Mutating a nanobody against the ribonuclease E inhibitor RraB

The target is RraB from Succinimonas, a protein inhibitor of ribonuclease E, and the sequence used here may represent just one domain. Its binding site is an acidic surface formed by strands, flanking helices and loops. All structures and outcomes below come from computation, and none was measured in an experiment.

Target sequence: MTDKVVMNEEETDEIPLAAIKDVAFFNDLDEIRTESETIVNDLLQDGASPEEVIEIEHFFACTDFNKLEKFVVEIDGIFGENIDIGDAEETEDVDGSTIFTVDFASWHKIDADEIMQEIEKFIPVCNQYDVVYDSWGTQLDDEEDLEEDETAPDDK

Starting nanobody sequence: QVKLEESGGGSVQTGGSLRLTCAASGRTSSLLAMGWFRQAPGKEREFVSGIRKSGIVTGYADSVKGRFTISRDNAKNTVDLQMNSLKPEDTAIYYCAAISWGRDFTREEYYKYWGQGTQVTVSS

Computed backbone of the complex, before any changes:
Amino acid sequence: MTDKVVMNEEETDEIPLAAIKDVAFFNDLDEIRTESETIVNDLLQDGASPEEVIEIEHFFACTDFNKLEKFVVEIDGIFGENIDIGDAEETEDVDGSTIFTVDFASWHKIDADEIMQEIEKFIPVCNQYDVVYDSWGTQLDDEEDLEEDETAPDDK
Amino acid sequence: QVKLEESGGGSVQTGGSLRLTCAASGRTSSLLAMGWFRQAPGKEREFVSGIRKSGIVTGYADSVKGRFTISRDNAKNTVDLQMNSLKPEDTAIYYCAAISWGRDFTREEYYKYWGQGTQVTVSS
């Protein structure tokens, strides 16, 4: 059964987002949870404390600026001060067509369930406005990586 | 730790094509973006193309738009750069690089991990 083949990158690596009609394929909560659990497990194996609160950045993409703006307004209404919403930016898809992006920052323990509870609130709104949930990431320095973290507790 | 290995470089005549591949290994789930930079003799290293984790948010330097296509296979942890309509000006060492944090994948200073580079030579 090959029911997950539609967005295999080998089969779709030259298909622009504007040609993809159903963002819900990208916004698959089961797949996002699996990836999030992998990220969390990797951080903990690298020695991060599960009680450490870290900055999470969530990345979103949309082909329609007006839809992205409505998405941002609705998310701001749901989360308020619990999330920091960056400015929308413009970039290009594989065929040179325009894509709009935005990123949100939030703060969580290194716990996949806590992070997924937040993402589960994003996804219905993403689907409503045809917004793709790209990924989330975090900066978590080990002592060998020497880049100063602007959100480090010692800066307060 | 993340390791990046480039392959697919070589020599080709003007108008030809090459496909570069960057294989990522190690703790790759935290990589937010991967990209290609190049450095020609006597010039500063410059951004060529980048791609975010979903595989659909991309960027290209103006000099390569319409000729180069970046793509990503998360199952294989690879990023490919298809280079078409190659010109002598594309001759350079091409470096794969990856960002673990930060949003602007066109800026070299945000790339934490770097491959060793692969030579591309385009003859007249």
């Amino acid at each position: 059964m090959t029911d997950k083949v539609v967005m295999n990158e080998e089969e779709t690596d030259e298909i622009p987002l504007a040609a993809i009609k159903d963002v819900a394929f990208f916004n698959d909560l089961d797949e996002i949870r699996t990836e999030s659990e992998t990220i969390v497990n990797d951080l903990l194996q690298d020695g991060a404390s599960p009680e450490e609160v870290i900055e999470i950045e969530h990345f979103f993409a949309c082909t329609d600026f007006n839809k992205l703006e409505k998405f941002v307004v609705e998310i701001d209404g749901i989360f308020g001060e619990n999330i920091d919403i960056g400015d929308a930016e413009e970039t290009e898809d594989v065929d040179g067509s325009t894509i709009f992006t935005v990123d949100f920052a939030s703060w969580h323990k290194i716990d996949a369930d806590e992070i997924m509870q937040e993402i589960e609130k994003f996804i219905p709104v993403c689907n409503q406005y045809d917004v793709v949930y790209d990924s989330w990431g975090t900066q978590l320095d080990d002592e060998e990586d020497l880049e100063e973290d602007e959100t480090a507790p010692d800066d307060k | 730790q993340v390791k990046l290995e480039e392959s697919g470089g070589g020599s080709v005549q003007t108008g030809g094509s090459l496909r570069l591949t960057c294989a990522a290994s190690g703790r790759t789930s935290s990589l937010l973006a991967m990209g290609w930079f190049r450095q020609a003799p006597g010039k500063e290293r410059e951004f060529v193309s980048g791609i975010r984790k979903s595989g659909i948010v991309t960027g290209y330097a103006d000099s390569v738009k319409g000729r180069f296509t970046i793509s990503r296979d998360n199952a294989k942890n690879t990023v490919d750069l298809q280079m078409n309509s190659l010109k002598p000006e594309d001759t350079a060492i091409y470096y794969c690089a990856a960002i673990s944090w930060g949003r602007d994948f066109t800026r070299e200073e945000y790339y934490k991990y770097w491959g060793q580079g692969t030579q591309v030579t385009v003859s007249s």

Residues are numbered sequentially along each chain, with no antibody numbering scheme. The nanobody's CDR1 meets the target's helical residues D42 and D46 and the strand residue F59. CDR2 lies around the target's D134 and T91, and CDR3 reaches its E57, D103 and Q139. Each design adds one nanobody mutation to the parent, the best design so far, and is compared with it.

We begin with S29Y in CDR1, where the serine only grazes the target's E35, T38, I39 and D42. Predicted affinity decreases. The tyrosine packs against the target's I39 and D42 and hydrogen bonds to D46, but the pose shifts and the nanobody's R27, I56 and T58 lose contacts. Making room for the ring probably costs more than its new contacts return.

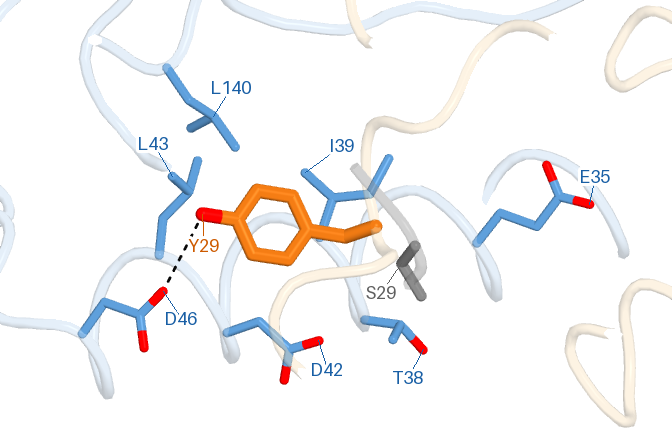
S29Y near the target's T38, I39, D42 and D46, with the old side chain in gray, the new one in orange and target residues in blue. These views use one predicted model apiece and draw its polar contacts as dashes; only those that persist from model to model count as bonds in the text.

S100T adds a methyl group to a CDR3 serine that lightly brushes the target's T138. This mutation is expected to enhance affinity, and the design becomes the parent. Threonine has no more contact than serine did, and the gains appear elsewhere: the nanobody's R52 forms a salt bridge with the target's D134, its I56 packs against I20, and its T58 hydrogen bonds to D93. The branched side chain may steady the loop, although local contacts do not explain the result.

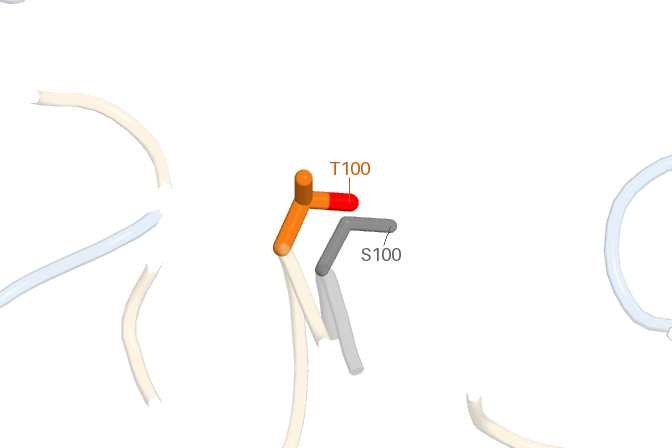
S100T, with no target residue close enough to be drawn.

L32N puts a polar amide in place of a CDR1 leucine that rests on the target's F59 and G137. The modelled interaction gets weaker. Asparagine hydrogen bonds to the backbone of the target's W136 but gives up the leucine's packing. A hydrogen bond that water could also supply is probably a poor trade for nonpolar contact with an aromatic ring.

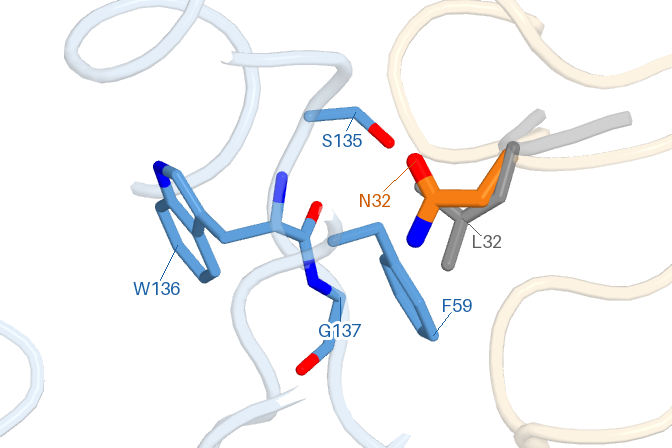
L32N beside the target's F59, S135, W136 and G137.

L32E replaces the same leucine, on the target's F59 and G137, with an acid. The result is a large predicted loss. Glutamate hydrogen bonds to the target's S135 and the backbone of G137, and packs against W136 and G137, but it leaves F59 and the pose moves. It also brings a negative charge close to the target's D134, which may be why it fares worse than asparagine.

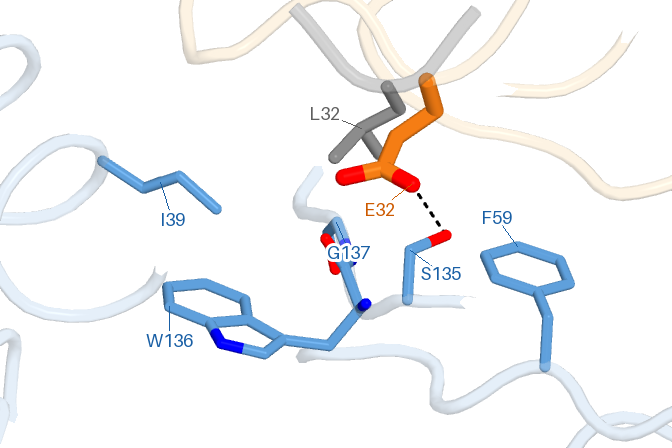
L32E with the target's I39, F59, S135, W136 and G137.

W101G strips the side chain from a CDR3 tryptophan that lies across the target's E55, E57, G137, T138 and Q139 and hydrogen bonds to Q139. Predicted affinity is about the same, so the parent stays. Glycine makes only glancing contact, but in a shifted pose the nanobody's R27, S29 and S30 find new contacts on the target's Q45, D42 and L43. These may offset what is lost. A residue with broad contacts is not necessarily indispensable.

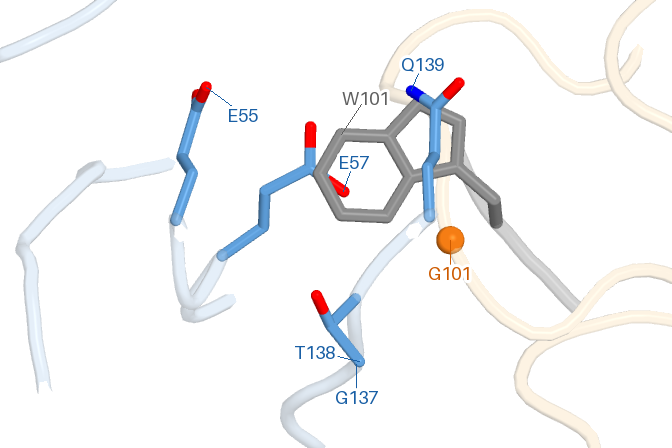
W101G facing the target's E55, E57, G137, T138 and Q139.

In CDR2, R52H changes an arginine that packs against the target's F59 and forms a salt bridge with D134. This design is a much poorer predicted binder. Histidine hydrogen bonds to the target's D134, but the salt bridge and F59 contact disappear as the pose changes. Being shorter and mostly uncharged, it probably cannot do either of the arginine's jobs.

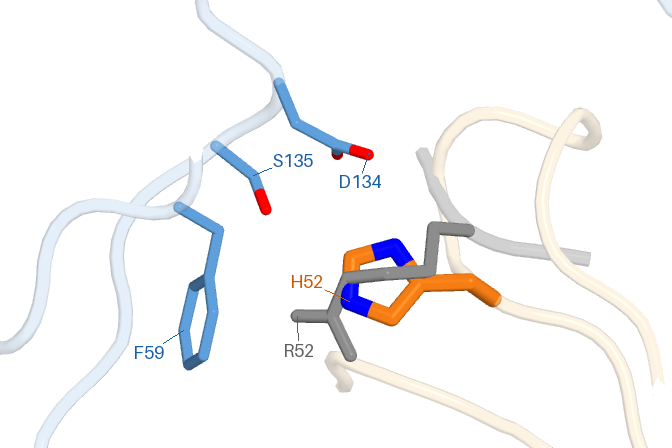
R52H next to the target's F59, D134 and S135.

Y111H alters a CDR3 tyrosine with no consistent target contact. The modelled interaction is essentially unchanged, and the mutation is not kept. Histidine does not engage the target either, which suggests that this position contributes little to the interface.

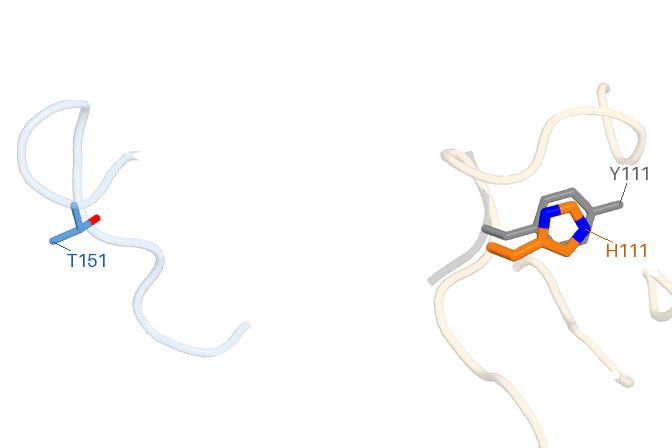
Y111H with the target's T151.

R103Q removes a positive charge from CDR3. The arginine forms salt bridges with the target's E89 and D103, packs against both and against F59, and hydrogen bonds to the backbone of D87. Predicted affinity decreases sharply. Glutamine still packs against the target's F59 and E89 and adds a hydrogen bond to T101, but the salt bridges are gone and the pose shifts. Polarity without charge seems insufficient between these acids.

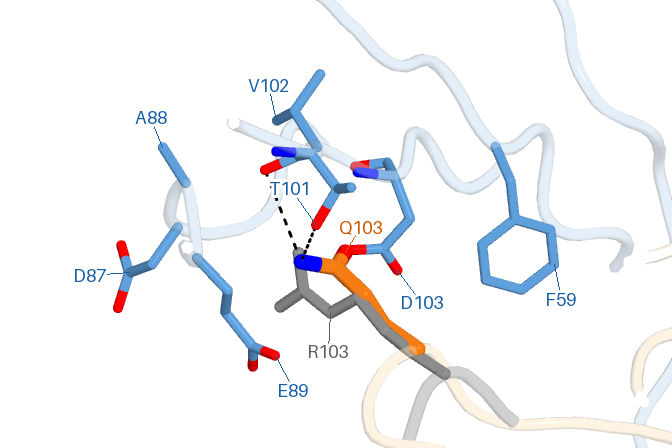
R103Q among the target's F59, D87, E89, T101 and D103.

R52G deletes the nanobody side chain that joins the target's F59 and D134. It is expected to reduce affinity greatly. The complex cannot be modelled with confidence, so no new contacts can be described, but the result fits a role for the arginine as an anchor.

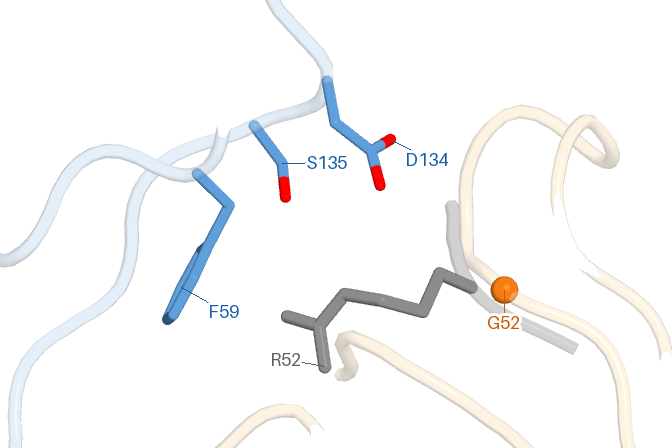
R52G with the target's F59, D134 and S135.

T100P puts proline in place of the parent's CDR3 threonine, which just skims the target's T138. The modelled interaction gets much weaker. Proline makes no lasting contact, the pose moves, and the nanobody's R52 loses its salt bridge to the target's D134. Proline restricts the backbone and lacks an amide hydrogen, so it may distort the loop.

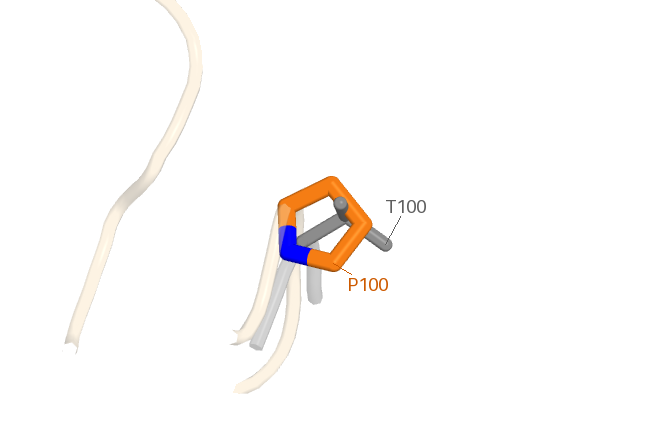
T100P, with no target residue near enough to be shown.

V57I slightly enlarges a CDR2 valine that sits against the target's T101. The predicted loss is large. Isoleucine packs against the target's A61, I99 and D134 instead, and in the displaced pose the nanobody's neighboring I56 and T58 lose contacts with the target's I20 and D93. The fit here appears tight enough that one extra carbon unseats the loop.

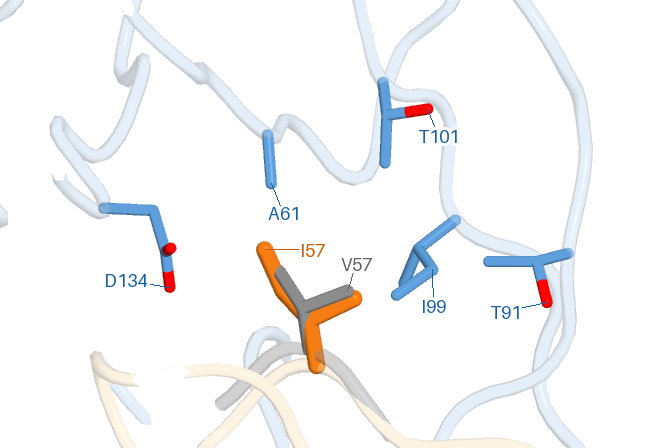
V57I among the target's A61, T91, I99, T101 and D134.

W101H offers a smaller ring in place of the nanobody tryptophan spanning the target's E55, E57 and G137 to Q139. There is no clear predicted gain or loss, and the parent is retained. Histidine keeps the packing and hydrogen bond with the target's Q139, while the backbone of the nanobody's G102 gains a hydrogen bond to the target's E57. These may make up for the smaller contact area.

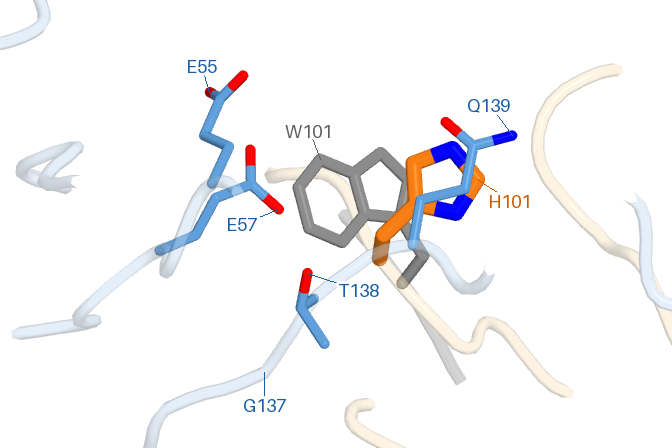
W101H beside the target's E55, E57, G137, T138 and Q139.

W101Y swaps that tryptophan, with its broad packing and hydrogen bond to the target's Q139, for another aromatic residue. Predicted affinity decreases steeply. Tyrosine only brushes the target's G137 and T138, and the pose shifts. Lost packing alone cannot be the reason, since glycine is tolerated. Tyrosine may add bulk without fitting the surface, but the contacts leave the size of the drop unexplained.

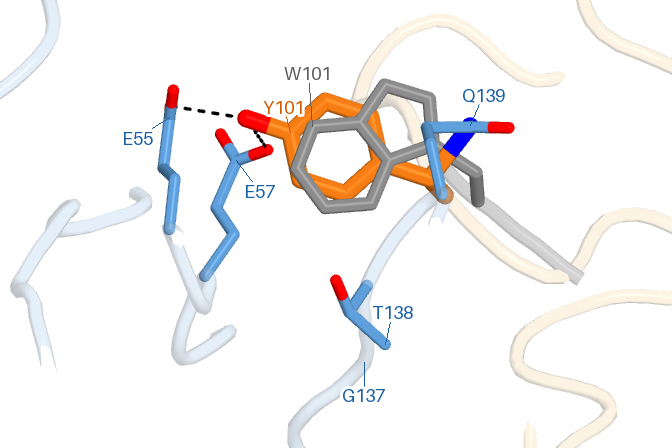
W101Y with the target's E55, E57, G137, T138 and Q139.

E109K reverses the charge of a CDR3 glutamate that has no regular partner on the target. Predicted affinity hardly moves, and the mutation is not carried forward. Lysine merely grazes the target's L146 and forms no salt bridge. Even against an acidic protein, positive charge seems to need a well-placed partner to help.

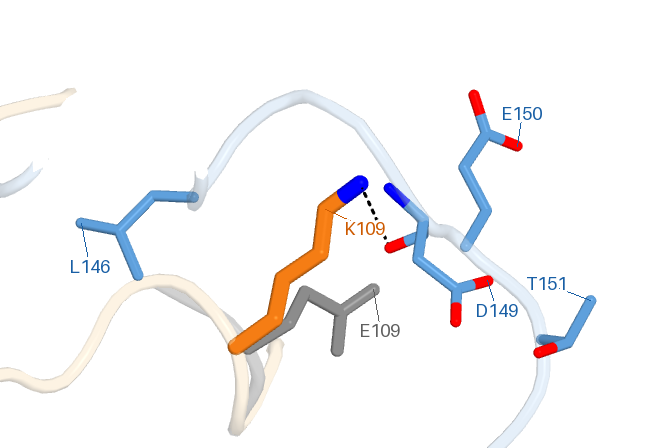
E109K near the target's L146, D149, E150 and T151.

R52V puts a short nonpolar residue where the nanobody's arginine contacts the target's F59 and D134. This is a far poorer predicted binder. Valine touches the target's D134 without balancing its charge, F59 is out of reach, and the pose changes. Like histidine and glycine, it lacks the length and positive charge that this position appears to need.

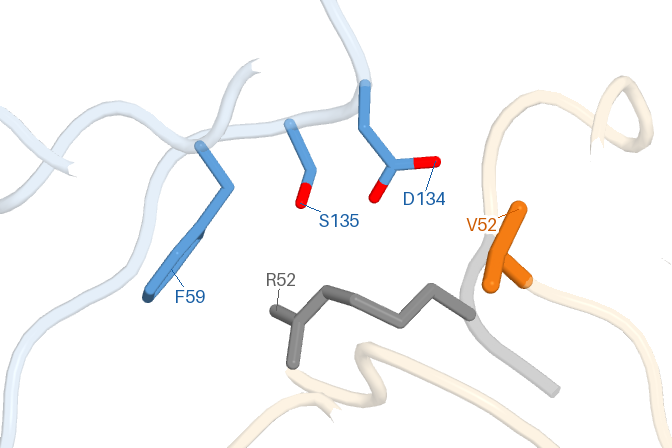
R52V beside the target's F59, D134 and S135.

T100R introduces a long, charged side chain at the CDR3 threonine that lies in faint contact with the target's T138. The mutation is expected to reduce affinity substantially. Arginine does form a salt bridge with the target's D46, but the pose shifts, the nanobody's R27 loses its hydrogen bond to the target's D42 backbone, and its I56 leaves I20. As with proline, the likely cost is disturbance to the rest of the interface.

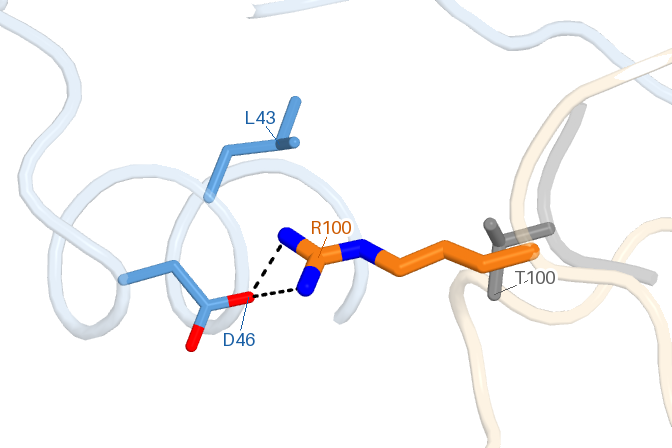
T100R with the target's L43 and D46.

R103K exchanges one positive side chain for another at the CDR3 position that contacts the target's F59, D87, E89 and D103. Predicted affinity increases, and this design becomes the parent. Lysine keeps the salt bridges to the target's E89 and D103 and the packing against F59 and E89, though it drops the hydrogen bond to D87. Set beside glutamine, this points to charge as the key feature. Lysine's compact tip may fit better between the acids, but no added contact accounts for the gain.

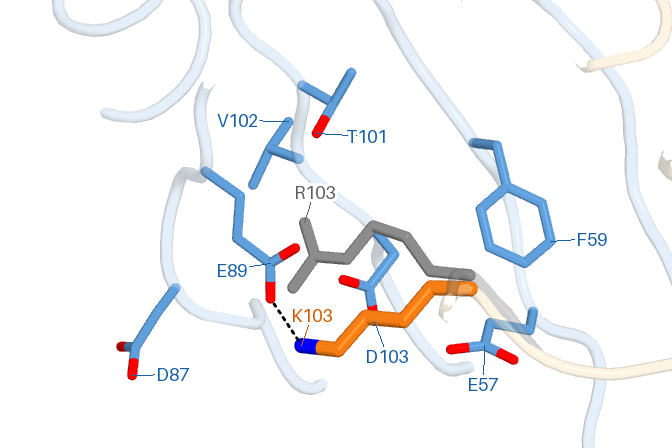
R103K among the target's E57, F59, D87, E89, T101 and D103.

The best design overall carries S100T/R103K. It is a much better predicted binder than the starting nanobody, and its interface is modelled with confidence.

Final nanobody sequence: QVKLEESGGGSVQTGGSLRLTCAASGRTSSLLAMGWFRQAPGKEREFVSGIRKSGIVTGYADSVKGRFTISRDNAKNTVDLQMNSLKPEDTAIYYCAAITWGKDFTREEYYKYWGQGTQVTVSS

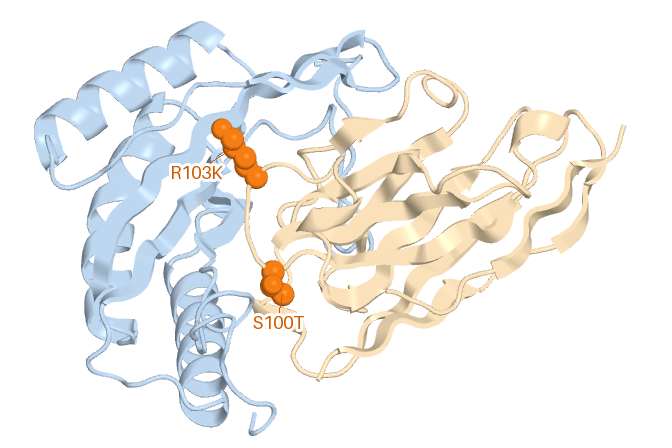
The whole final complex, with the target in pale blue, the nanobody in pale orange and the side chains changed by S100T/R103K as orange spheres.

Against this target, the predictions favor positive charges placed directly on the acids around its F59. The nanobody needs arginine at 52, reaching the target's D134, and a positive residue at 103, preferably lysine, between the target's E89 and D103. They also favor nonpolar leucine at nanobody position 32 against the target's F59 and G137, valine at 57 against T101, and small residues at 29 and 100, with threonine the best tried at 100. The nanobody's R27, K53 and K112 supply further salt bridges, and its I56 fills a nonpolar patch around the target's F26, though none of these is varied here. Nanobody position 101 accepts tryptophan, histidine or glycine, while the changes at 109 and 111 make little difference.

The predictions argue against removing the nanobody's charge at 52 or 103, placing polar or acidic residues at 32, and using proline at 100 or tyrosine at 101. They also disfavor extra bulk at 29, 57 or 100, where new contacts come with a displaced pose and losses elsewhere.